# Nanobody designs against Hermansky-Pudlak syndrome 5 protein

The starting design was a 121-residue nanobody, modelled with its CDR3 lying along a strand of Hermansky-Pudlak syndrome 5 protein from Entelegynae spiders. All structures and outcomes here were computed, and none was confirmed by experiment.

Target, possibly a single domain: MATGGICPPRISYILAELEDVDAVFAPIKTASRVKYTCFDVSRHYVVFGTNAGGVIFLQNDTLSYIKTVTAKEGPVCQVALSPDENVVAFATR

Starting binder: QVQLVESGGGLVQAGGSLRLSCAASGFTVSTYNMHWYRQAPGKEREWVAAIRAGDGKTHYADSVKGRFTISRDNAKNTVYLQMNSLKPEDTAVYYCNVISFSGDFEIDNYWGQGTQVTVSA

In silico complex, binder last:
Amino acid sequence: MATGGICPPRISYILAELEDVDAVFAPIKTASRVKYTCFDVSRHYVVFGTNAGGVIFLQNDTLSYIKTVTAKEGPVCQVALSPDENVVAFATR
Amino acid sequence: QVQLVESGGGLVQAGGSLRLSCAASGFTVSTYNMHWYRQAPGKEREWVAAIRAGDGKTHYADSVKGRFTISRDNAKNTVYLQMNSLKPEDTAVYYCNVISFSGDFEIDNYWGQGTQVTVSA
């Protein structure tokens, strides 16, 4: 519901509660490759906004894969974690 | 081409031990963070352990601390998971994982095919 742009036209902002968002659980594959265009770092996470329309979450200290949240709106161009790490905001093109 | 091949799984009684191996090719294991995950039927994939590039500092999920040990043998380019005091809830397919970053802003996420561990009561 709460989406909006703070940038030029054609950018959408999406807010997602981390505990409330069902991550798209990718099938186990021998390899995946995506390009990232933005990232943010918090106490527990490193997150990458990708050109495939997802946000990849890694654990900060181990860089272990946690999950991918799919925007379904298009390539991600901005990403930010809230200070309490309960919400991720991302903008799509 | 990066490849990860897990082995060493099997059937073991509760309280027993098993050592898993992850043979890597296409990169040097000591230069990347290496991880073990597991997935039980009907459950989400769960992180188990990590060994840090370079200094080899280890990290463990709370559910396995004190029972599992991750290690590596750089000469064999292989990562191990020693599993002791096994419990039925440790039953899962175990996967080796590496994530690499390229200078072209790419994230490559590689997984092995997995090795089944079954712990009987």

Numbering is sequential along each chain, with no antibody scheme. The binder's CDR3 and adjoining Trp111 made backbone hydrogen bonds with target Thr30, Ser32, Val34 and Tyr36, while its acidic side chains paired with target Arg33 and Lys35. CDR1, CDR2 and the framework met the target loop from Thr62 to Tyr65, and the framework also rested on target Ile28.

## 1. N109I

Binder Asn109, in CDR3, made a backbone hydrogen bond with target Ser32. N109I raised the predicted affinity, and this mutant became the current lead. Isoleucine kept the bond and added packing against target Tyr65, probably because a nonpolar side chain suited that ring. Binder Asn33 lost its hydrogen bond to target Thr62.

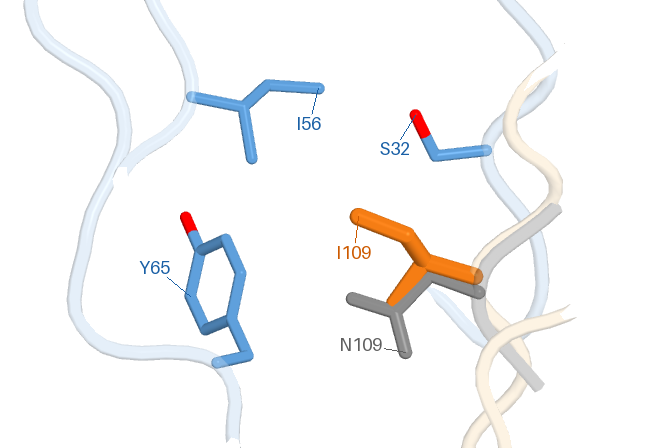
N109I near target Ser32, Ile56 and Tyr65, with the old side chain gray, the new one orange and target residues blue. In every panel, a dashed line is a polar contact in that particular model; the discussion ignores those that don't recur across predictions.

## 2. I99V

Binder Ile99, in CDR3, also leaned on target Tyr65. I99V made predicted binding weaker. The shorter valine only grazed target Leu63 and Tyr65, and binder Glu44 left target Phe25. The lost packing apparently outweighed new hydrogen bonds to target Thr62 and Ser64.

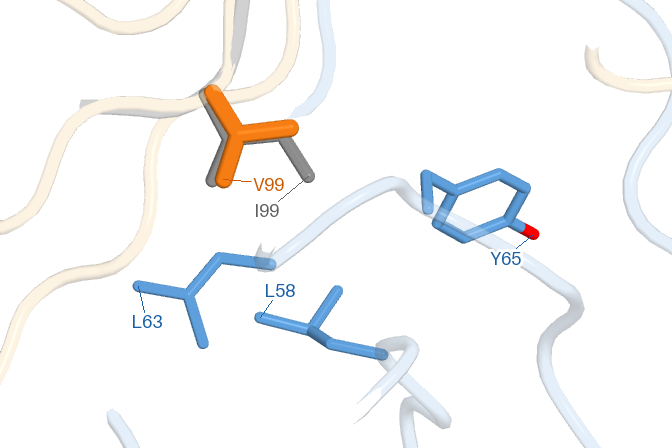
I99V near target Leu58, Leu63 and Tyr65.

## 3. I109V

Binder Ile109 touched target Ser32 and Tyr65. With I109V, modelled binding came out weaker than for the current lead. Valine kept the backbone bond but no longer reached the tyrosine, suggesting that side-chain reach mattered here.

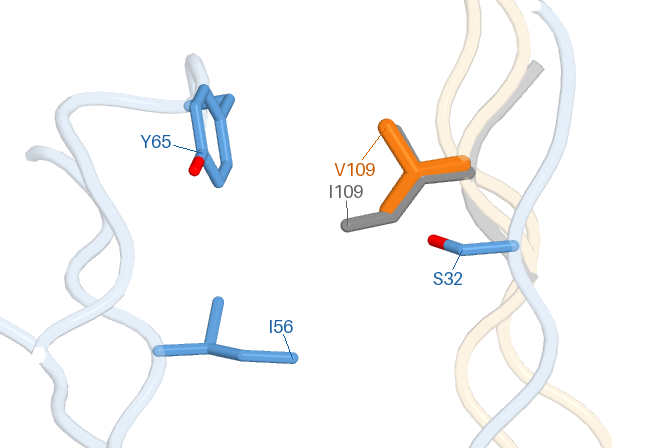
I109V near target Ser32, Ile56 and Tyr65.

## 4. I99V and I109F

Both binder isoleucines lay against target Tyr65. The mutant carrying I99V and I109F was expected to bind better, and became the current lead. Phe109 kept the backbone bond and spanned target Ile56 and Tyr65, while Val99 only brushed target Leu63. Since I99V alone had hurt, the gain probably came from the larger ring covering more hydrophobic surface.

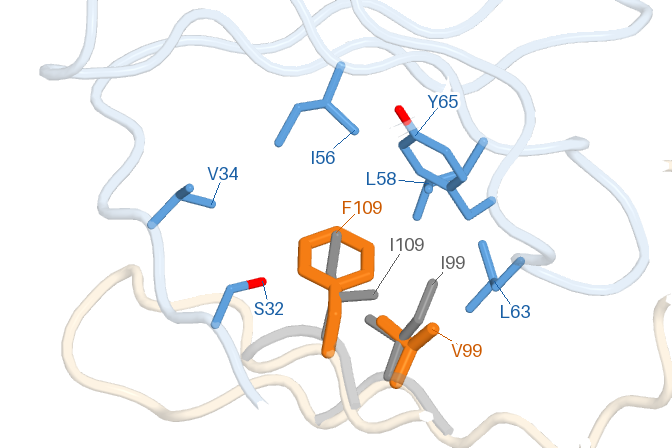
I109F and I99V near target Ile56, Leu63 and Tyr65.

## 5. A50S and E106Y

Binder Ala50, in CDR2, touched target Thr62, and Glu106, in CDR3, formed salt bridges with target Arg33 and Lys35. According to the prediction, A50S with E106Y held the target better, making this the current lead. Ser50 kept its contact, and Tyr106 lay against both basic side chains without the salt bridges. An aromatic ring can suit their long carbon stems and positive charges, but neither edit was tried alone.

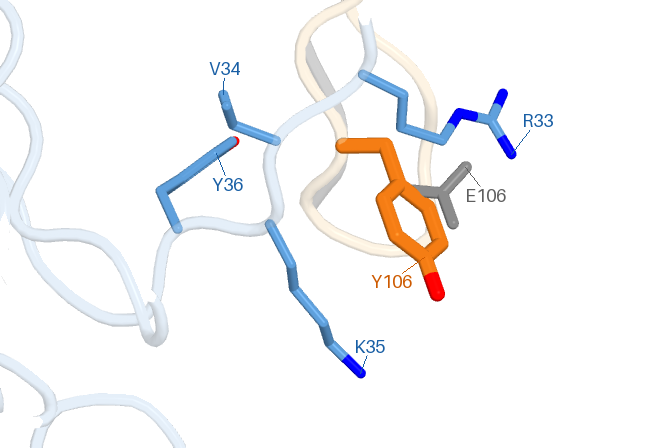
E106Y near target Arg33 and Lys35.

## 6. F109Y and Y110F

Binder Phe109 covered target Ile56 and Tyr65, and Tyr110 rested on target Ala31. F109Y with Y110F left a much weaker predicted binder. Both rings kept their partners, though binder Ile107 lost its packing on target Val34. A hydroxyl may have been unwelcome at 109 or missed at 110; the contacts did not explain so large a drop.

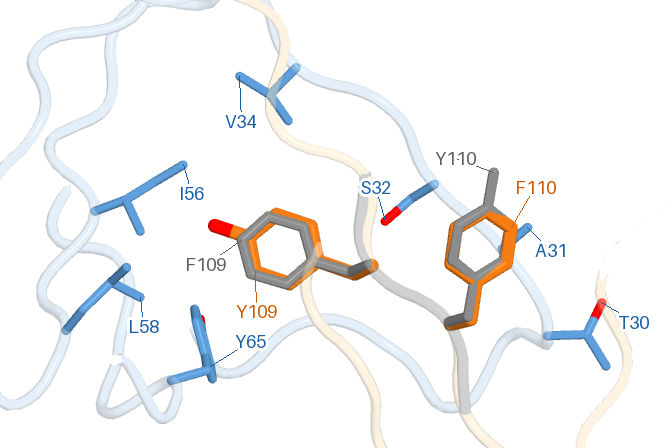
F109Y and Y110F near target Ala31, Ile56 and Tyr65.

## 7. I107P

Binder Ile107 made a backbone bond with target Val34 and nestled among target Val34, Tyr36 and Phe48. With I107P, predicted affinity fell sharply. The binder adopted a different pose, with Pro107 against target Ala89. Proline lacks a backbone NH and fits strands poorly, so it probably broke the pairing.

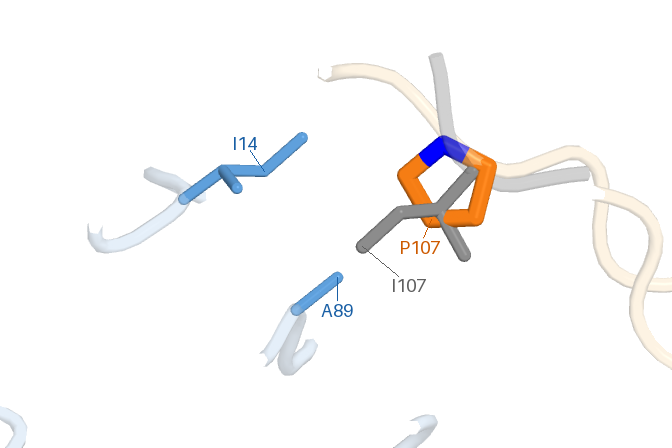
I107P near target Ile14 and Ala89, with the old binder laid onto the new pose.

## 8. N33L and Y110N

Binder Asn33, in CDR1, hydrogen-bonded to the backbone of target Thr62, and Tyr110 touched target Ala31. N33L with Y110N made computed binding far weaker. Leu33 lay against target Leu63 instead, while Asn110 stayed on Ala31. Losing the hydrogen bond, the ring or both could have been responsible.

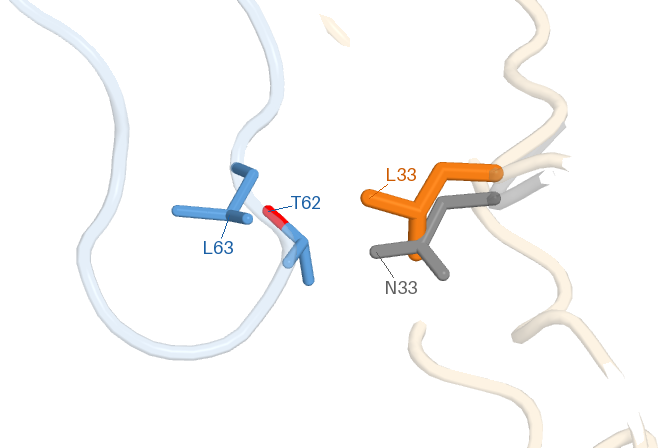
N33L near target Thr62 and Leu63.

## 9. S50R

Binder Ser50 sat against target Thr62. With S50R, predicted binding came out far weaker than for the current lead. Arginine gained hydrogen bonds to target Thr62 and Ser64, but binder His35, Trp47 and His59 each lost packing on that loop. Its bulk probably crowded a spot where alanine and serine had fitted.

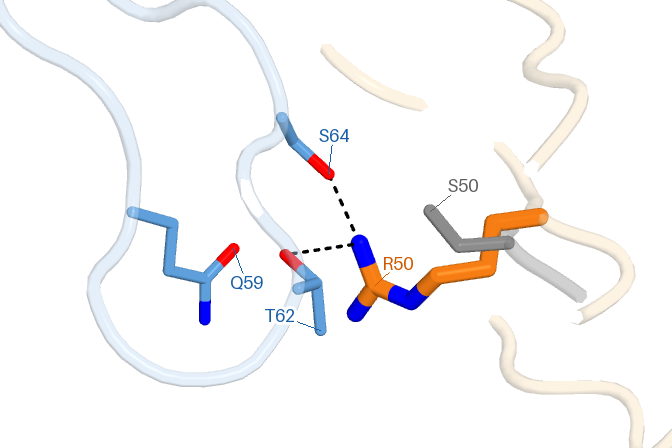
S50R near target Gln59, Thr62 and Ser64.

## 10. S50R and I107N

Binder Ser50 touched target Thr62, and Ile107 lay among target Val34, Tyr36 and Phe48. The mutant with S50R and I107N was expected to bind much worse. No reliable pose emerged, so its contacts could not be read. S50R was already costly alone, and a polar asparagine in the hydrophobic cluster may have compounded that.

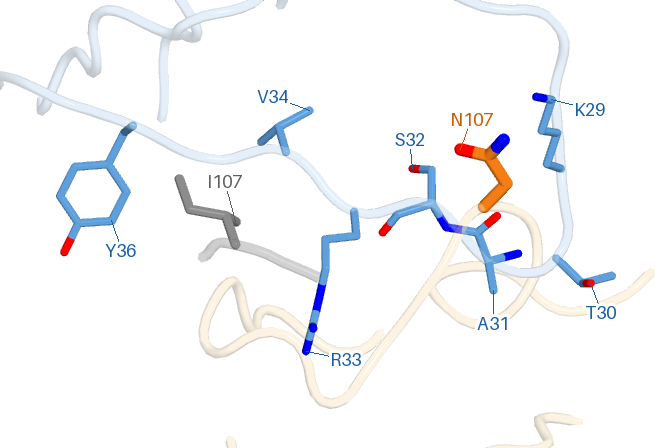
I107N near target Val34 and Tyr36, with the mutant laid onto the earlier design's pose.

## 11. D104S and F109V

Binder Asp104 only grazed target Lys35, while Phe109 covered target Ile56 and Tyr65. In the prediction, D104S with F109V held the target far less well. Ser104 found no stable partner, and Val109 kept just its backbone bond. The lost packing was a likely cause, echoing mutant 3, though D104S may have contributed.

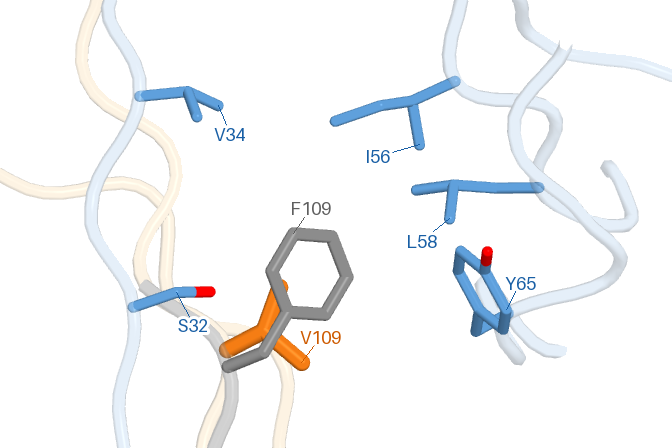
F109V near target Ser32, Ile56 and Tyr65.

## 12. N33L

Binder Asn33 was hydrogen-bonded to the backbone of target Thr62. N33L alone left a weaker predicted binder. Leucine again met target Leu63, which apparently did not repay the lost bond. The drop was smaller than in mutant 8, suggesting that Y110N had added to the damage there.

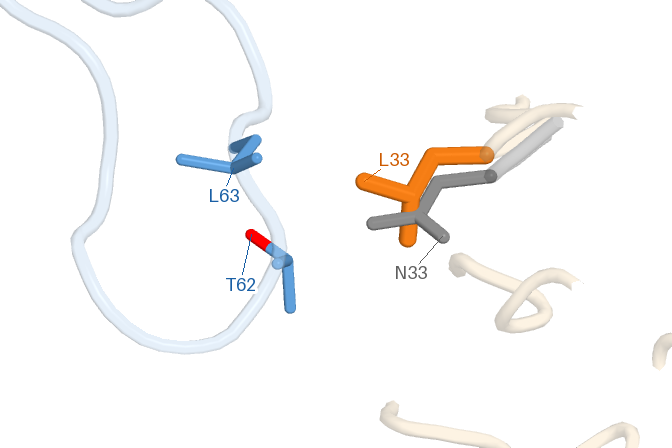
N33L near target Thr62 and Leu63.

## 13. H59N and Y110A

Binder His59, in CDR2, touched target Thr62, and Tyr110 touched target Ala31. Through H59N and Y110A, predicted affinity fell. Both replacements kept those partners, but binder Ile107 lost its packing on target Val34. The smaller side chains may have covered less surface; their separate effects were unresolved.

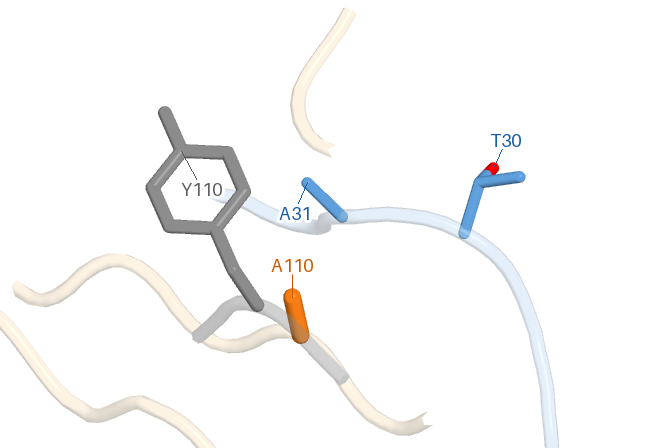
Y110A near target Thr30 and Ala31.

## 14. F101Y and D108N

Binder Phe101 lay on target Phe48 and Leu58, and Asp108 formed a salt bridge with target Arg33. F101Y with D108N made modelled binding weaker. Tyr101 kept only Phe48, and the neutral Asn108 merely skimmed target Ser32 and Arg33. Either the reduced packing or the missing charge could account for it.

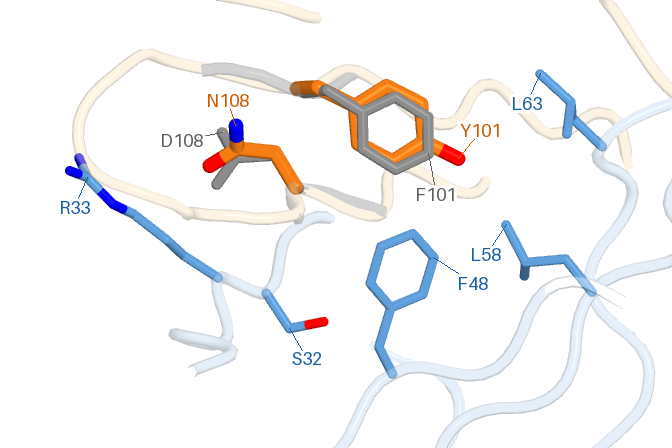
F101Y and D108N near target Arg33, Phe48 and Leu58.

## 15. H35R and F105D

Binder His35, in CDR1, rested on target Thr62 and Ser64, while Phe105 lay against target Tyr36 and shared a backbone bond with it. With H35R and F105D, predicted binding came out far below the current lead's. Binder Arg35 hydrogen-bonded to the target loop, and Asp105 gained a salt bridge with target Lys35. However, binder Ser50 and Phe101 lost packing on target Thr62 and Leu58 respectively, so the new polar contacts may have cost a close fit.

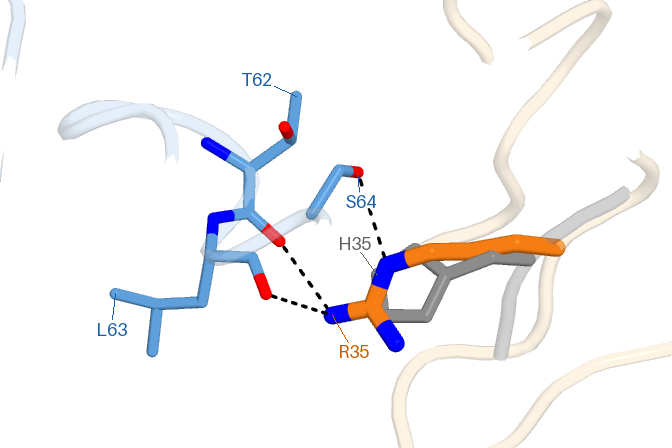
H35R near target Thr62, Leu63 and Ser64.

## 16. F105L and D108N

Binder Phe105 paired with target Tyr36, and Asp108 with target Arg33. The mutant combining F105L and D108N was expected to bind much worse. The pose shifted, and neither new residue held a lasting contact. D108N had now featured in two losses, hinting that its salt bridge mattered, although it was never isolated.

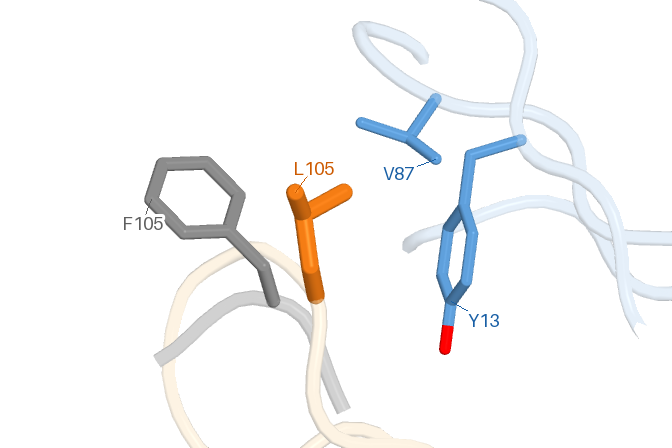
F105L near target Tyr13 and Val87, with the old binder laid onto the new pose.

## 17. F105Q

Binder Phe105 met target Tyr36 through both backbone and ring. According to the prediction, F105Q held the target about as well as the current lead, which stayed in place. Glutamine kept the backbone bond and packing, and added a hydrogen bond to the backbone of Tyr36. A ring therefore seemed dispensable here, at least with this replacement.

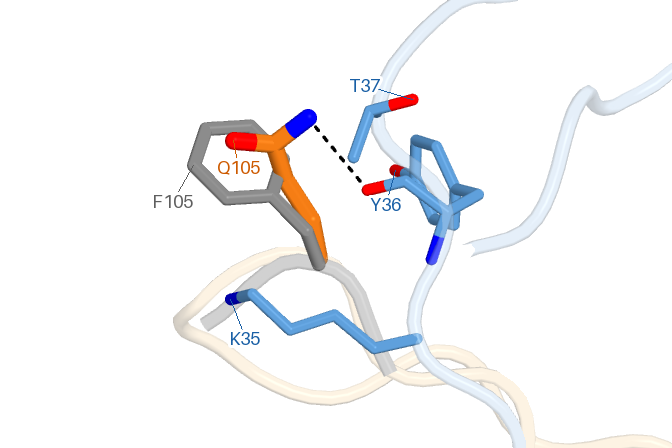
F105Q near target Lys35, Tyr36 and Thr37.

## 18. Y106E and F109N

Binder Tyr106 lay on target Arg33 and Lys35, and Phe109 on target Ile56 and Tyr65. Restoring the starting residues with Y106E and F109N left a far weaker predicted binder. Glu106 regained a salt bridge with Arg33, but the pose shifted. Asn109 touched only Tyr65, and backbone bonds to target Ser32 and Thr30 disappeared. Together, the two rings had probably helped seat CDR3.

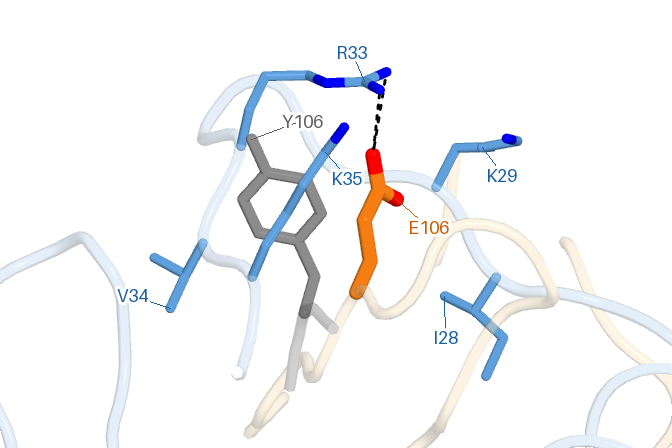
Y106E near target Arg33 and Lys35, with the old binder laid onto the new pose.

## 19. N33L and F109L

Binder Asn33 bonded to target Thr62, and Phe109 bridged target Ile56 and Tyr65. With N33L and F109L, computed affinity fell steeply. Leu33 again traded its hydrogen bond for contact with target Leu63, and Leu109 reached Tyr65 but not Ile56. The drop exceeded that for N33L alone, suggesting that leucine could not replace the ring.

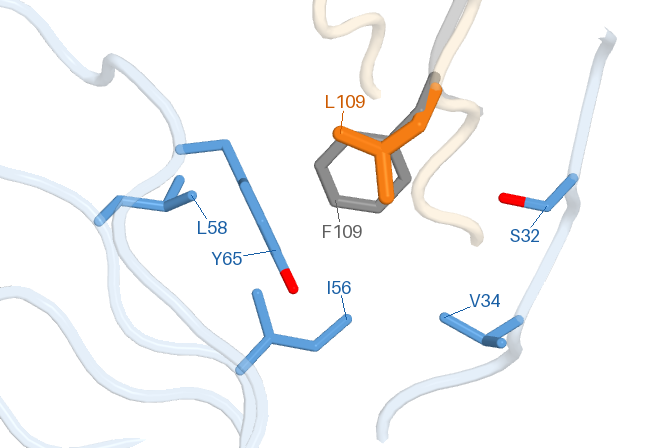
F109L near target Ser32, Ile56 and Tyr65.

## The best design and what the target wants

Mutant 5 was the best overall, carrying A50S, I99V, E106Y and N109F. It was predicted to bind far better than the start, with a confidently modelled interface.

Final binder: QVQLVESGGGLVQAGGSLRLSCAASGFTVSTYNMHWYRQAPGKEREWVASIRAGDGKTHYADSVKGRFTISRDNAKNTVYLQMNSLKPEDTAVYYCNVVSFSGDFYIDFYWGQGTQVTVSA

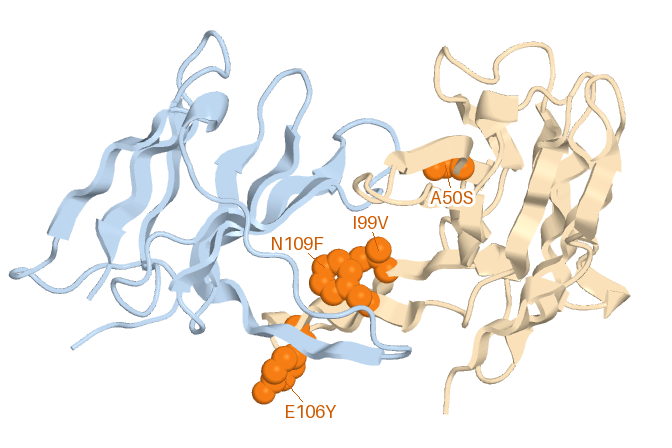
The whole final complex, with the target pale blue, the binder pale orange and side chains that differ from the start as orange spheres.

The predictions favored a CDR3 paired along target Ser32, Val34 and Tyr36, with hydrophobic side chains anchoring it. Binder position 109 did best as phenylalanine, reaching both target Ile56 and Tyr65. The lead also kept Ile107 against target Val34, Tyr36 and Phe48, and Phe101 against target Phe48 and Leu58. Position 105 accepted glutamine as well as phenylalanine.

Around target Arg33 and Lys35, the favored binder combination was an aromatic Tyr106 and an acidic Asp108, with Tyr110 on nearby target Ala31, though these preferences rested on paired edits. At the target's Thr62 loop, the models preferred a hydrogen-bonding Asn33 and a small residue at binder position 50.

The predictions argued against proline at binder position 107, smaller side chains at 109, leucine at 33 and arginine at 50, and less certainly against arginine at 35. Extra hydrogen bonds and salt bridges did not improve modelled binding when they came at the expense of packing.